User: How does a small helical binder grip a surface where greasy valine, methionine and leucine side chains lie among charged and polar groups? The target is a bacterial SnoaL-like domain-containing protein, and the minibinder has 63 residues.

Target: MNSPLAAWHQAISAKDATALDTLLADTAVFHSPVVHSPQVGKDVTKMYLSAAFHVLANDSFHYVREVVDGQNAVLEFVVEVDGVTVNGVDMIHWDENGKIADFKVMLRPYKAINLIKDKMRAMLESL

Starting binder: QLDFKLSEEQLINMFRSWLEDFGEPDNDANGKTAEEVERLIRTAYRQGDQRKAFRLFARFFRR

A model of the two together, with the target as the first chain:
Amino acid sequence: MNSPLAAWHQAISAKDATALDTLLADTAVFHSPVVHSPQVGKDVTKMYLSAAFHVLANDSFHYVREVVDGQNAVLEFVVEVDGVTVNGVDMIHWDENGKIADFKVMLRPYKAINLIKDKMRAMLESL
Amino acid sequence: QLDFKLSEEQLINMFRSWLEDFGEPDNDANGKTAEEVERLIRTAYRQGDQRKAFRLFARFFRR
């Protein structure tokens, strides 16, 4: 039986946003690195994570530090996007059924935050 | 791949969240206020055009 964390890594590695339907709790909450207010619900969480997969999905993406304790994980990553080094942290909480119930992303430096914001906006416009 | 299905209220709540953090009191590039864009988003949903609603959303925040 694969752990919920292993399922997350598999989705990231395969760049497979369709896996999010299975991975997310109906009550999932997404905490954006650029918008303060939590985004509540599976559909909106899926939208943000799908966009993140699209924007951050390239061969340079890799995890550099992981801390796991119970139903919580802190996963630090680095990725190069348009010549900018994006250093970020995914903080994941799983519910009792192994579904993602809370997902928070933090990014550094300031330039990377602005780049990702602009790419998210542009992606929504291109739909 | 990127085929999002959000309800009207979900997209409006997202728009308001973005306004809180990124929306200065200025209008979009066409001179529309946030209130006007919100109404246009709702109209787009009633016409069954969710893609137009996403574009209206994104264009408001274009610099």

Expert: It has to cover the nonpolar patches while leaving polar groups a partner or access to water. Every structure and binding outcome here is a prediction, and nothing is measured. Initially, the binder's N-terminal loop lies over target D43, M47 and S50, helix 1 reaches the target's V34–Q39 loop, and helix 3 faces target R121–L127. Each mutant is compared with the parent sequence, the best design up to that point.

User: What does L6→Q/S17→A do?

Expert: Predicted binding is weaker. In the binder's loop, Q6 keeps leucine's contacts with target D43 and V44, adding M47 and a hydrogen bond to the D43 backbone. In helix 1, alanine lacks the hydroxyl that bonds to target Q39. Either that loss or a polar group beside valine could be responsible.

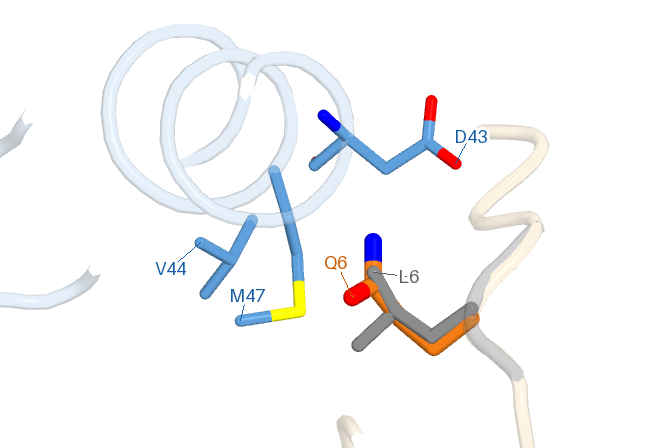
L6→Q beside target D43, V44 and M47, with the old side chain gray, the new one orange and target residues blue. These views use one predicted model apiece and draw its polar contacts as dashes; the text follows the consensus of the predictions, so the two can differ.

User: And Q1→Y/L6→I/R59→G?

Expert: This is a poorer predicted binder. Binder Y1 finds no lasting partner, and I6 trades target V44 for M47. Glycine removes the salt bridge from binder R59 to target E125 and may also loosen helix 3.

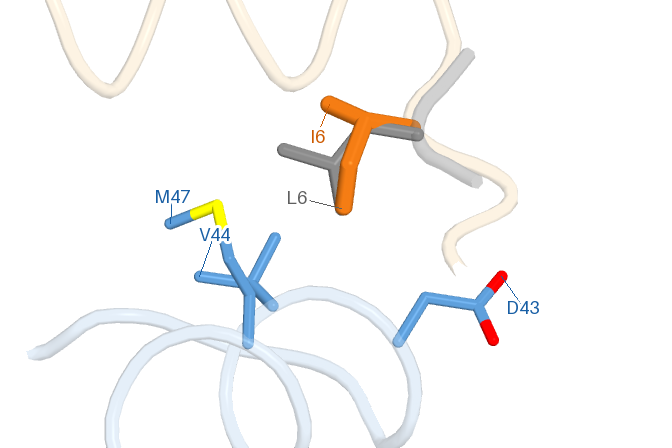
L6→I with target D43, V44 and M47.

User: How does Q10→M/E20→D/F61→L fare?

Expert: Predicted affinity is lower. Binder M10 settles against target D43, but the shorter D20 loses the hydrogen bond to target S37, and L61 only grazes target R121. Binder W18 also loses its bond to target Y48. Shortened reach may outweigh the new packing.

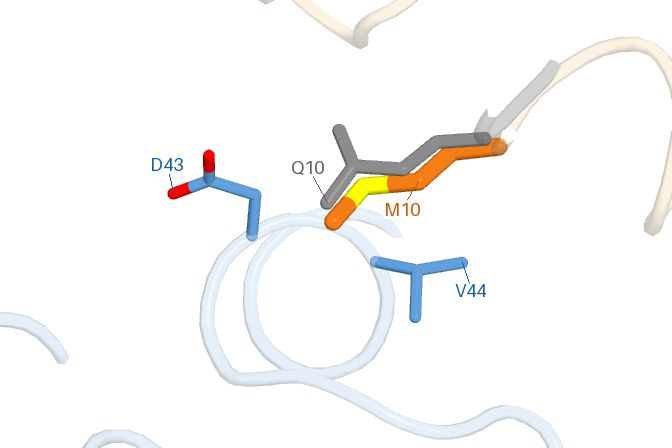
Q10→M near target D43 and V44.

User: What about M14→I/F54→L/R62→A?

Expert: The combination is predicted to be neutral, so the parent sequence stays. Binder I14 keeps target M47 and exchanges Y48 for V44, while L54 withdraws from target L124 and L127. Binder A62 gives up a salt bridge to target E125 but also ends a like-charge approach to target R121, so the effects may cancel.

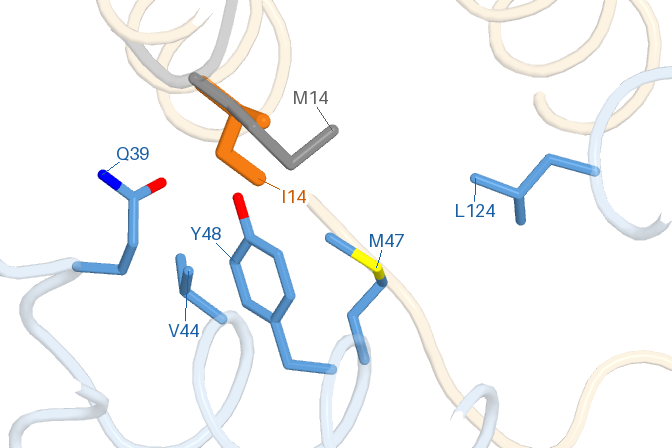
M14→I among target Q39, V44, M47, Y48 and L124.

User: Next, Q1→N/A58→V?

Expert: It is predicted to be deleterious. Binder position 1 hardly participates either way. V58 still meets target R121, L124 and E125, but alanine's backbone hydrogen bond to R121 disappears. A branched side chain may crowd this close approach of helix 3.

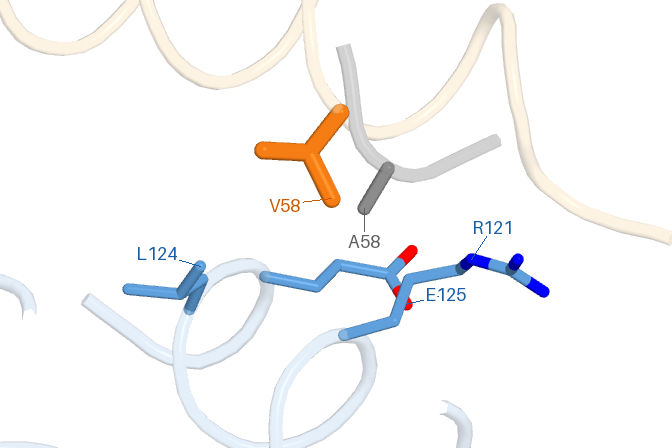
A58→V facing target R121, L124 and E125.

User: What happens with L2→H/K5→P/F54→L?

Expert: The mutant is a poorer predicted binder. Binder H2 abandons leucine's contacts with target S50, H54, M123 and L127, and neighboring F4 loses much of its packing. P5 stays peripheral, and L54 holds only target L127. The loop's nonpolar cover seems to peel away.

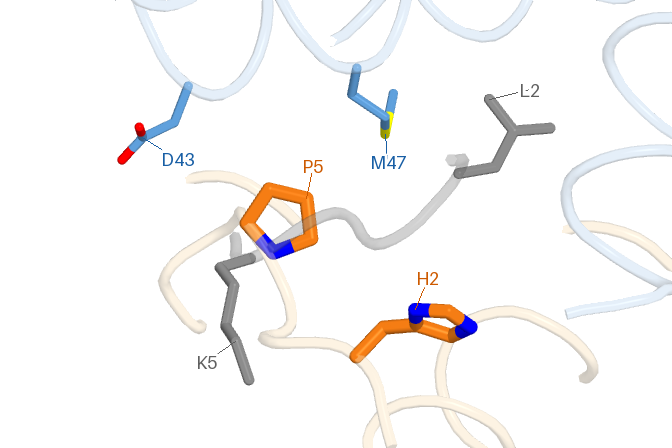
L2→H and K5→P near target D43 and M47, with the old binder laid onto the new pose.

User: And K5→L/D21→N/F22→V?

Expert: Predicted binding weakens. Binder L5 remains marginal, and N21 preserves aspartate's hydrogen bond to the target H36 backbone. The clearest local change is at binder 22, where valine keeps target K117 but no longer reaches V34 and V35, which the aromatic ring covered.

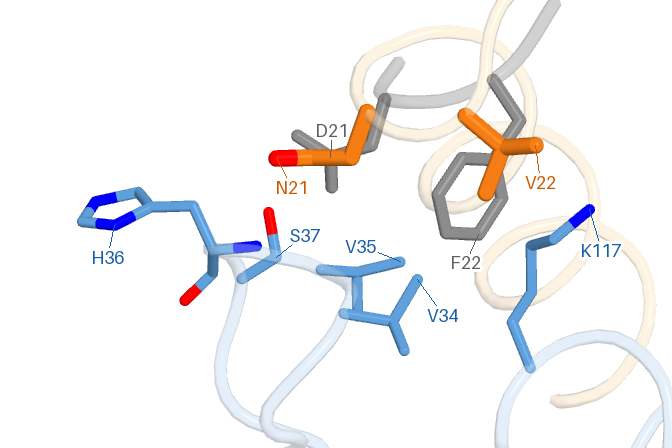
D21→N and F22→V beside target V34, V35, H36, S37 and K117.

User: How about F4→V/Q10→Y?

Expert: Predicted affinity falls. Binder V4 retains target M47 and L127 but loses S50 and M123, while Y10 gains packing against target D43. Valine may be too small for this broad patch.

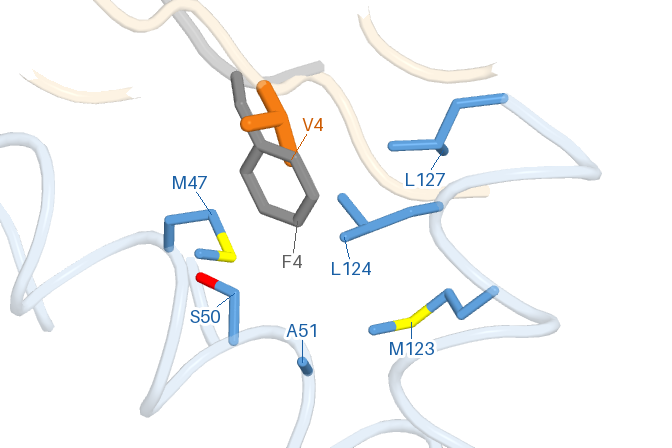
F4→V with target M47, S50, A51, M123, L124 and L127.

User: What does F4→W/F54→L do?

Expert: It is a better predicted binder and becomes the parent sequence. Binder W4 keeps target M47 and L127, exchanging S50 and M123 for K46, whose long side chain suits an indole face. Hydrogen bonds form from the binder D3 backbone to target K46 and from binder Q10 to the target V40 backbone. L54 loses target L124, so tryptophan is the likelier contributor, though it is not isolated.

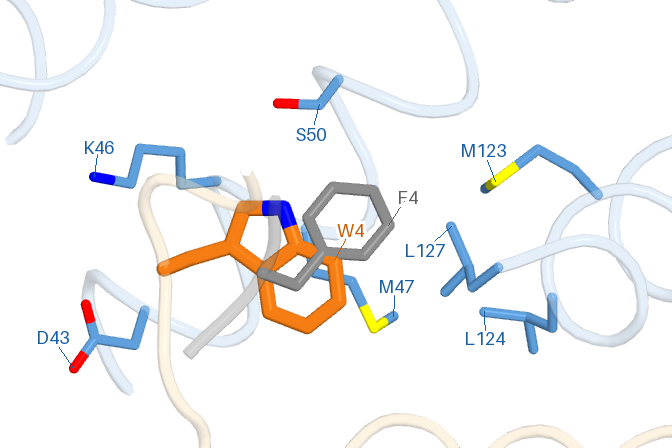
F4→W among target D43, K46, M47, S50, M123, L124 and L127.

User: And W18→F/R62→L?

Expert: Predicted binding is far weaker, and no reliable arrangement of the complex emerges. In the parent sequence, binder W18 rests on target V35 and R121 and hydrogen-bonds to Y48, while binder R62 pairs with target E125. Neither new side chain can supply those polar interactions, a possible cause.

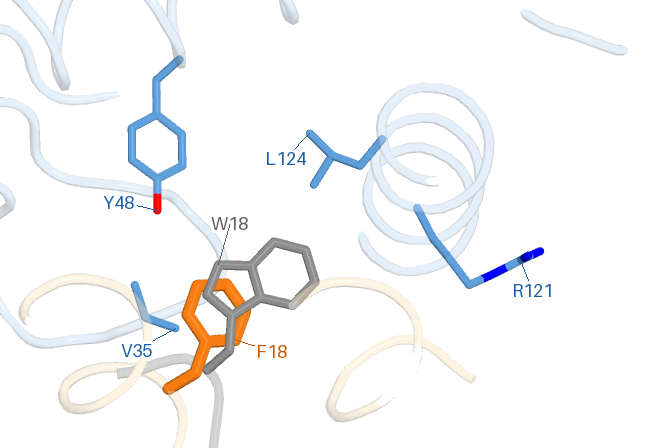
W18→F with target V35, Y48, R121 and L124.

User: What about L6→M/R63→Y?

Expert: The pair is predicted to be deleterious. Binder M6 meets target D43 and V44 just as leucine does. At the binder's C-terminus, tyrosine forfeits a salt bridge to target D118 and gains nothing, making it the more evident suspect.

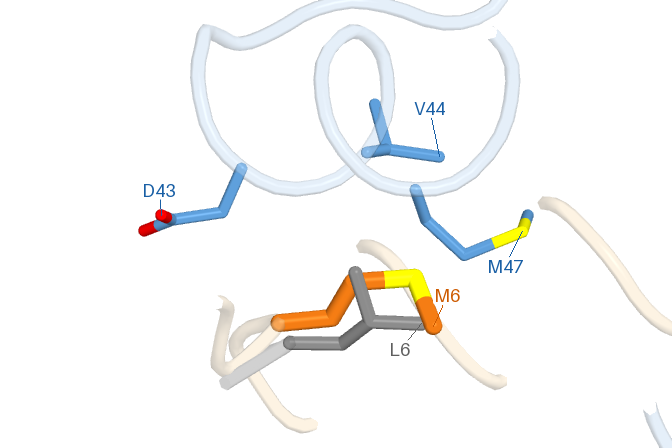
L6→M beside target D43, V44 and M47.

User: How does W4→F/D28→N/R62→A fare?

Expert: Predicted affinity is lower. Binder F4 holds target M47 but loses K46 and L127, although binder L2 recovers some packing. Position 28 stays off the interface, and A62 loses the bridge to target E125. Since A62 also appears in a neutral mutant, the smaller ring may matter more.

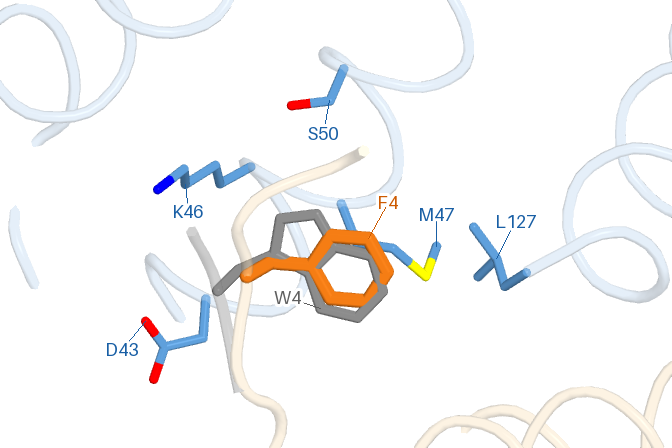
W4→F with target D43, K46, M47, S50 and L127.

User: Next, D21→E/F57→L?

Expert: Predicted binding is stronger, and both replacements enter the parent sequence. Binder E21 keeps the hydrogen bond to the target H36 backbone and now packs against V34 as well as V35, plausibly through its extra methylene. In helix 3, L57 leaves target L124, while binder R55 gains packing on target L127. The contributions cannot be separated.

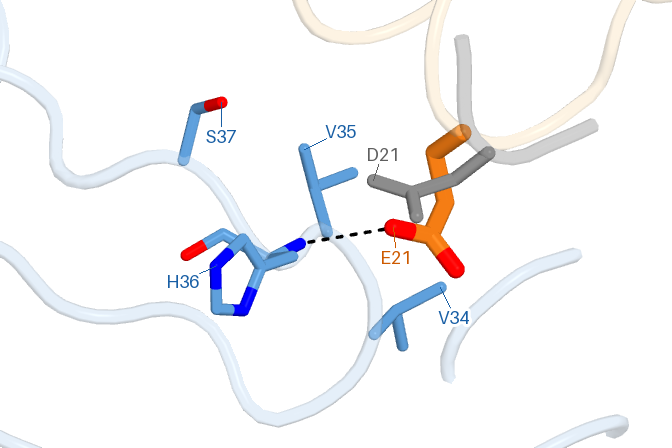
D21→E beside target V34, V35, H36 and S37.

User: And K5→Q/R55→W?

Expert: Predicted affinity is essentially unchanged, and the parent sequence is retained. Binder Q5, like lysine, only brushes target D43. W55 stays against target E125 but loses arginine's packing and hydrogen bond at L127. Binder W4 picks up that leucine, perhaps compensating.

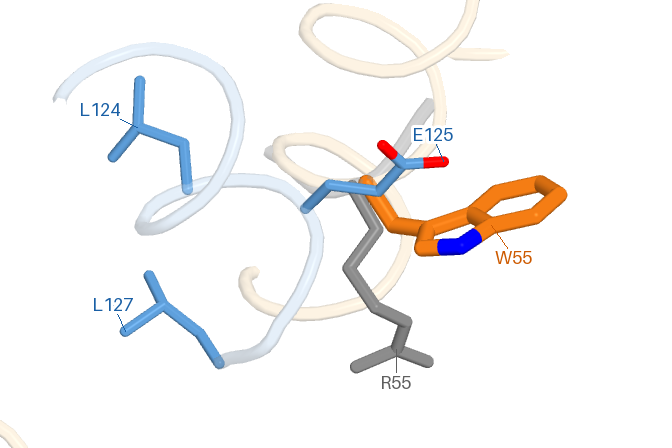
R55→W near target L124, E125 and L127.

User: What happens with L2→F/N13→L/R62→P?

Expert: This is a much poorer predicted binder. Binder F2 still meets target L127, and position 13 loses only a glancing contact with target Q39. P62 removes the bridge to target E125, and binder A58 loses its hold on target R121. Alanine at 62 also lacks the bridge without so large a drop, so proline may be distorting the end of helix 3.

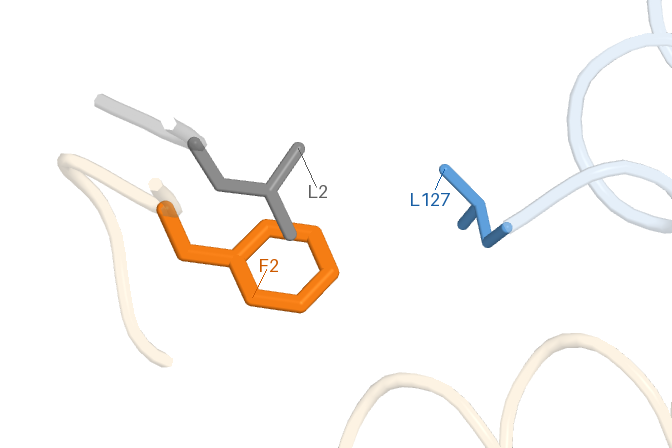
L2→F beside target L127.

User: How about W4→H/S17→F?

Expert: It is predicted to be strongly deleterious, and the binder has no dependable placement. Histidine shrinks the ring lying on target K46 and M47, while phenylalanine puts bulk where a small hydroxyl bonds to target Q39. Either could unsettle the interface.

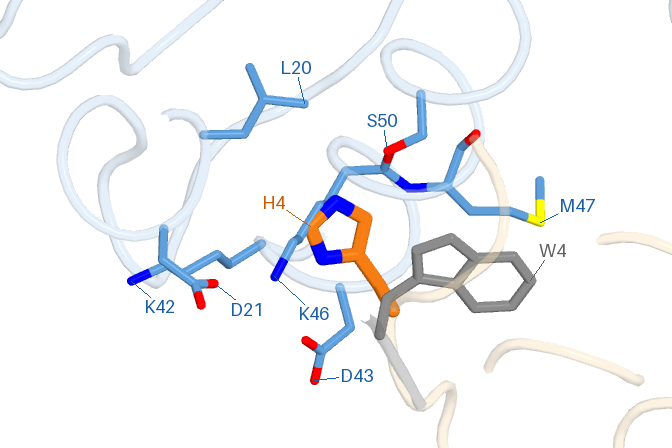
W4→H laid onto the earlier design's pose, with target L20, D21, K42, D43, K46, M47 and S50.

User: And L2→T/W4→H/W18→F?

Expert: Predicted binding is weaker. Binder T2 loses target L127, and H4 keeps target K46 and M47. F18 retains target V35 but loses R121, L124 and the hydrogen bond to Y48. Because this complex holds together, neither H4 nor F18 invariably dislodges the binder, hinting that F17 and L62 contribute to the larger drops.

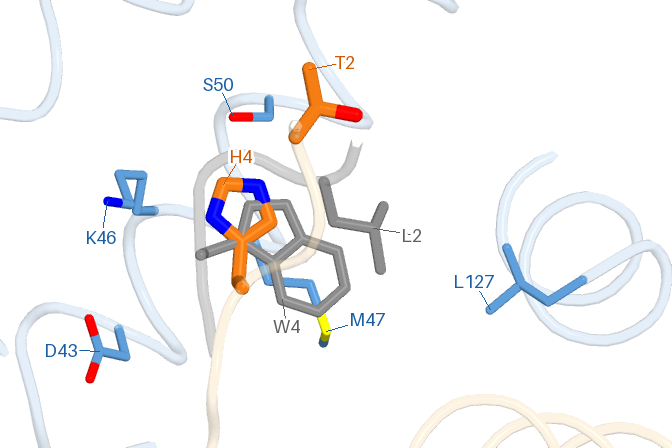
W4→H and L2→T with target D43, K46, M47, S50 and L127.

User: What does E21→L/F22→L do?

Expert: Predicted affinity is far lower, and the binder shifts. Binder L21 touches target V34, V35 and K117 but cannot bond to the H36 backbone. L22 leaves those valines for target R121, and binder E20 loses target S37. Despite new contacts elsewhere, hydrophobicity alone seems unable to position helix 1 on this loop.

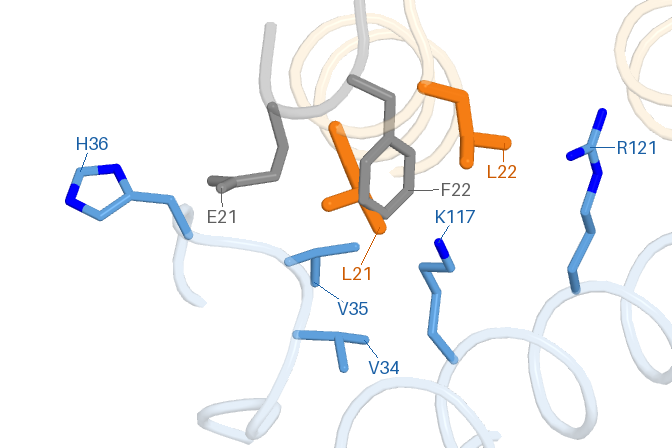
E21→L and F22→L among target V34, V35, H36, K117 and R121.

User: How does D3→P/Q10→E/M14→I fare?

Expert: It is a better predicted binder and becomes the parent sequence. Binder P3 keeps the backbone hydrogen bond to target K46, sacrificing a salt bridge there but removing a negative charge near target D21. It may also stiffen the loop, where W4 adds target D43 and S50 and the K5 backbone bonds to D43. Binder E10 trades its bond to target V40 for packing on V44, and I14 again exchanges target Y48 for V44. No single replacement can be credited.

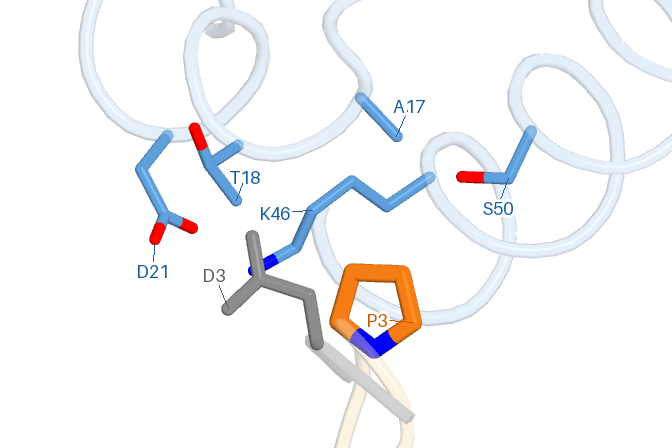
D3→P near target A17, T18, D21, K46 and S50.

User: Which design is best overall?

Expert: That one, with far stronger predicted binding than the start and a confidently modelled interface. It carries D3→P/F4→W/Q10→E/M14→I/D21→E/F54→L/F57→L.

Final binder: QLPWKLSEEELINIFRSWLEEFGEPDNDANGKTAEEVERLIRTAYRQGDQRKALRLLARFFRR

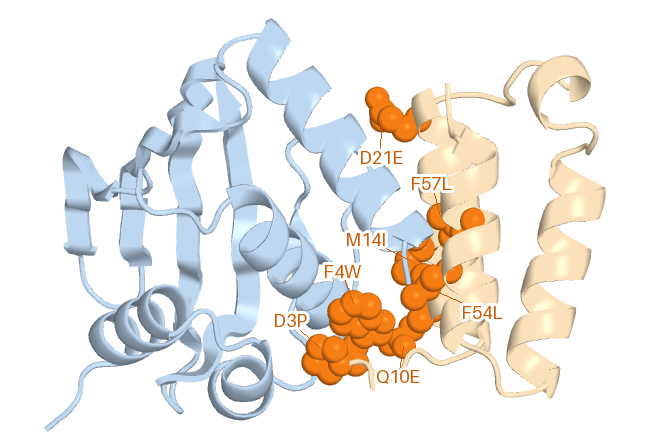
The final complex, with the target pale blue, the binder pale orange and side chains that differ from the start as orange spheres.

User: What does this target want from a binder?

Expert: With the caveat that replacements always come in groups, the predictions favor a large aromatic at binder 4, preferably tryptophan, over target K46 and M47. Around it, they favor leucines at 2 and 6, proline at 3, and a backbone free to bond to target D43 and K46.

In helix 1, they favor binder E10 and I14 on target V44, W18 bonding to target Y48, and F22 covering target V34 and V35. Binder S17, E20 and E21 supply polar partners for target Q39, S37 and the H36 backbone. In helix 3, they favor a small residue at 58 and arginines at 59 and 62 facing target E125, while leucine suffices at 54 and 57.

They argue against smaller side chains at binder 4, 18 and 22, bulk at 17 or 58, proline at 62, and swapping the polar partners of the target's loop for purely nonpolar side chains.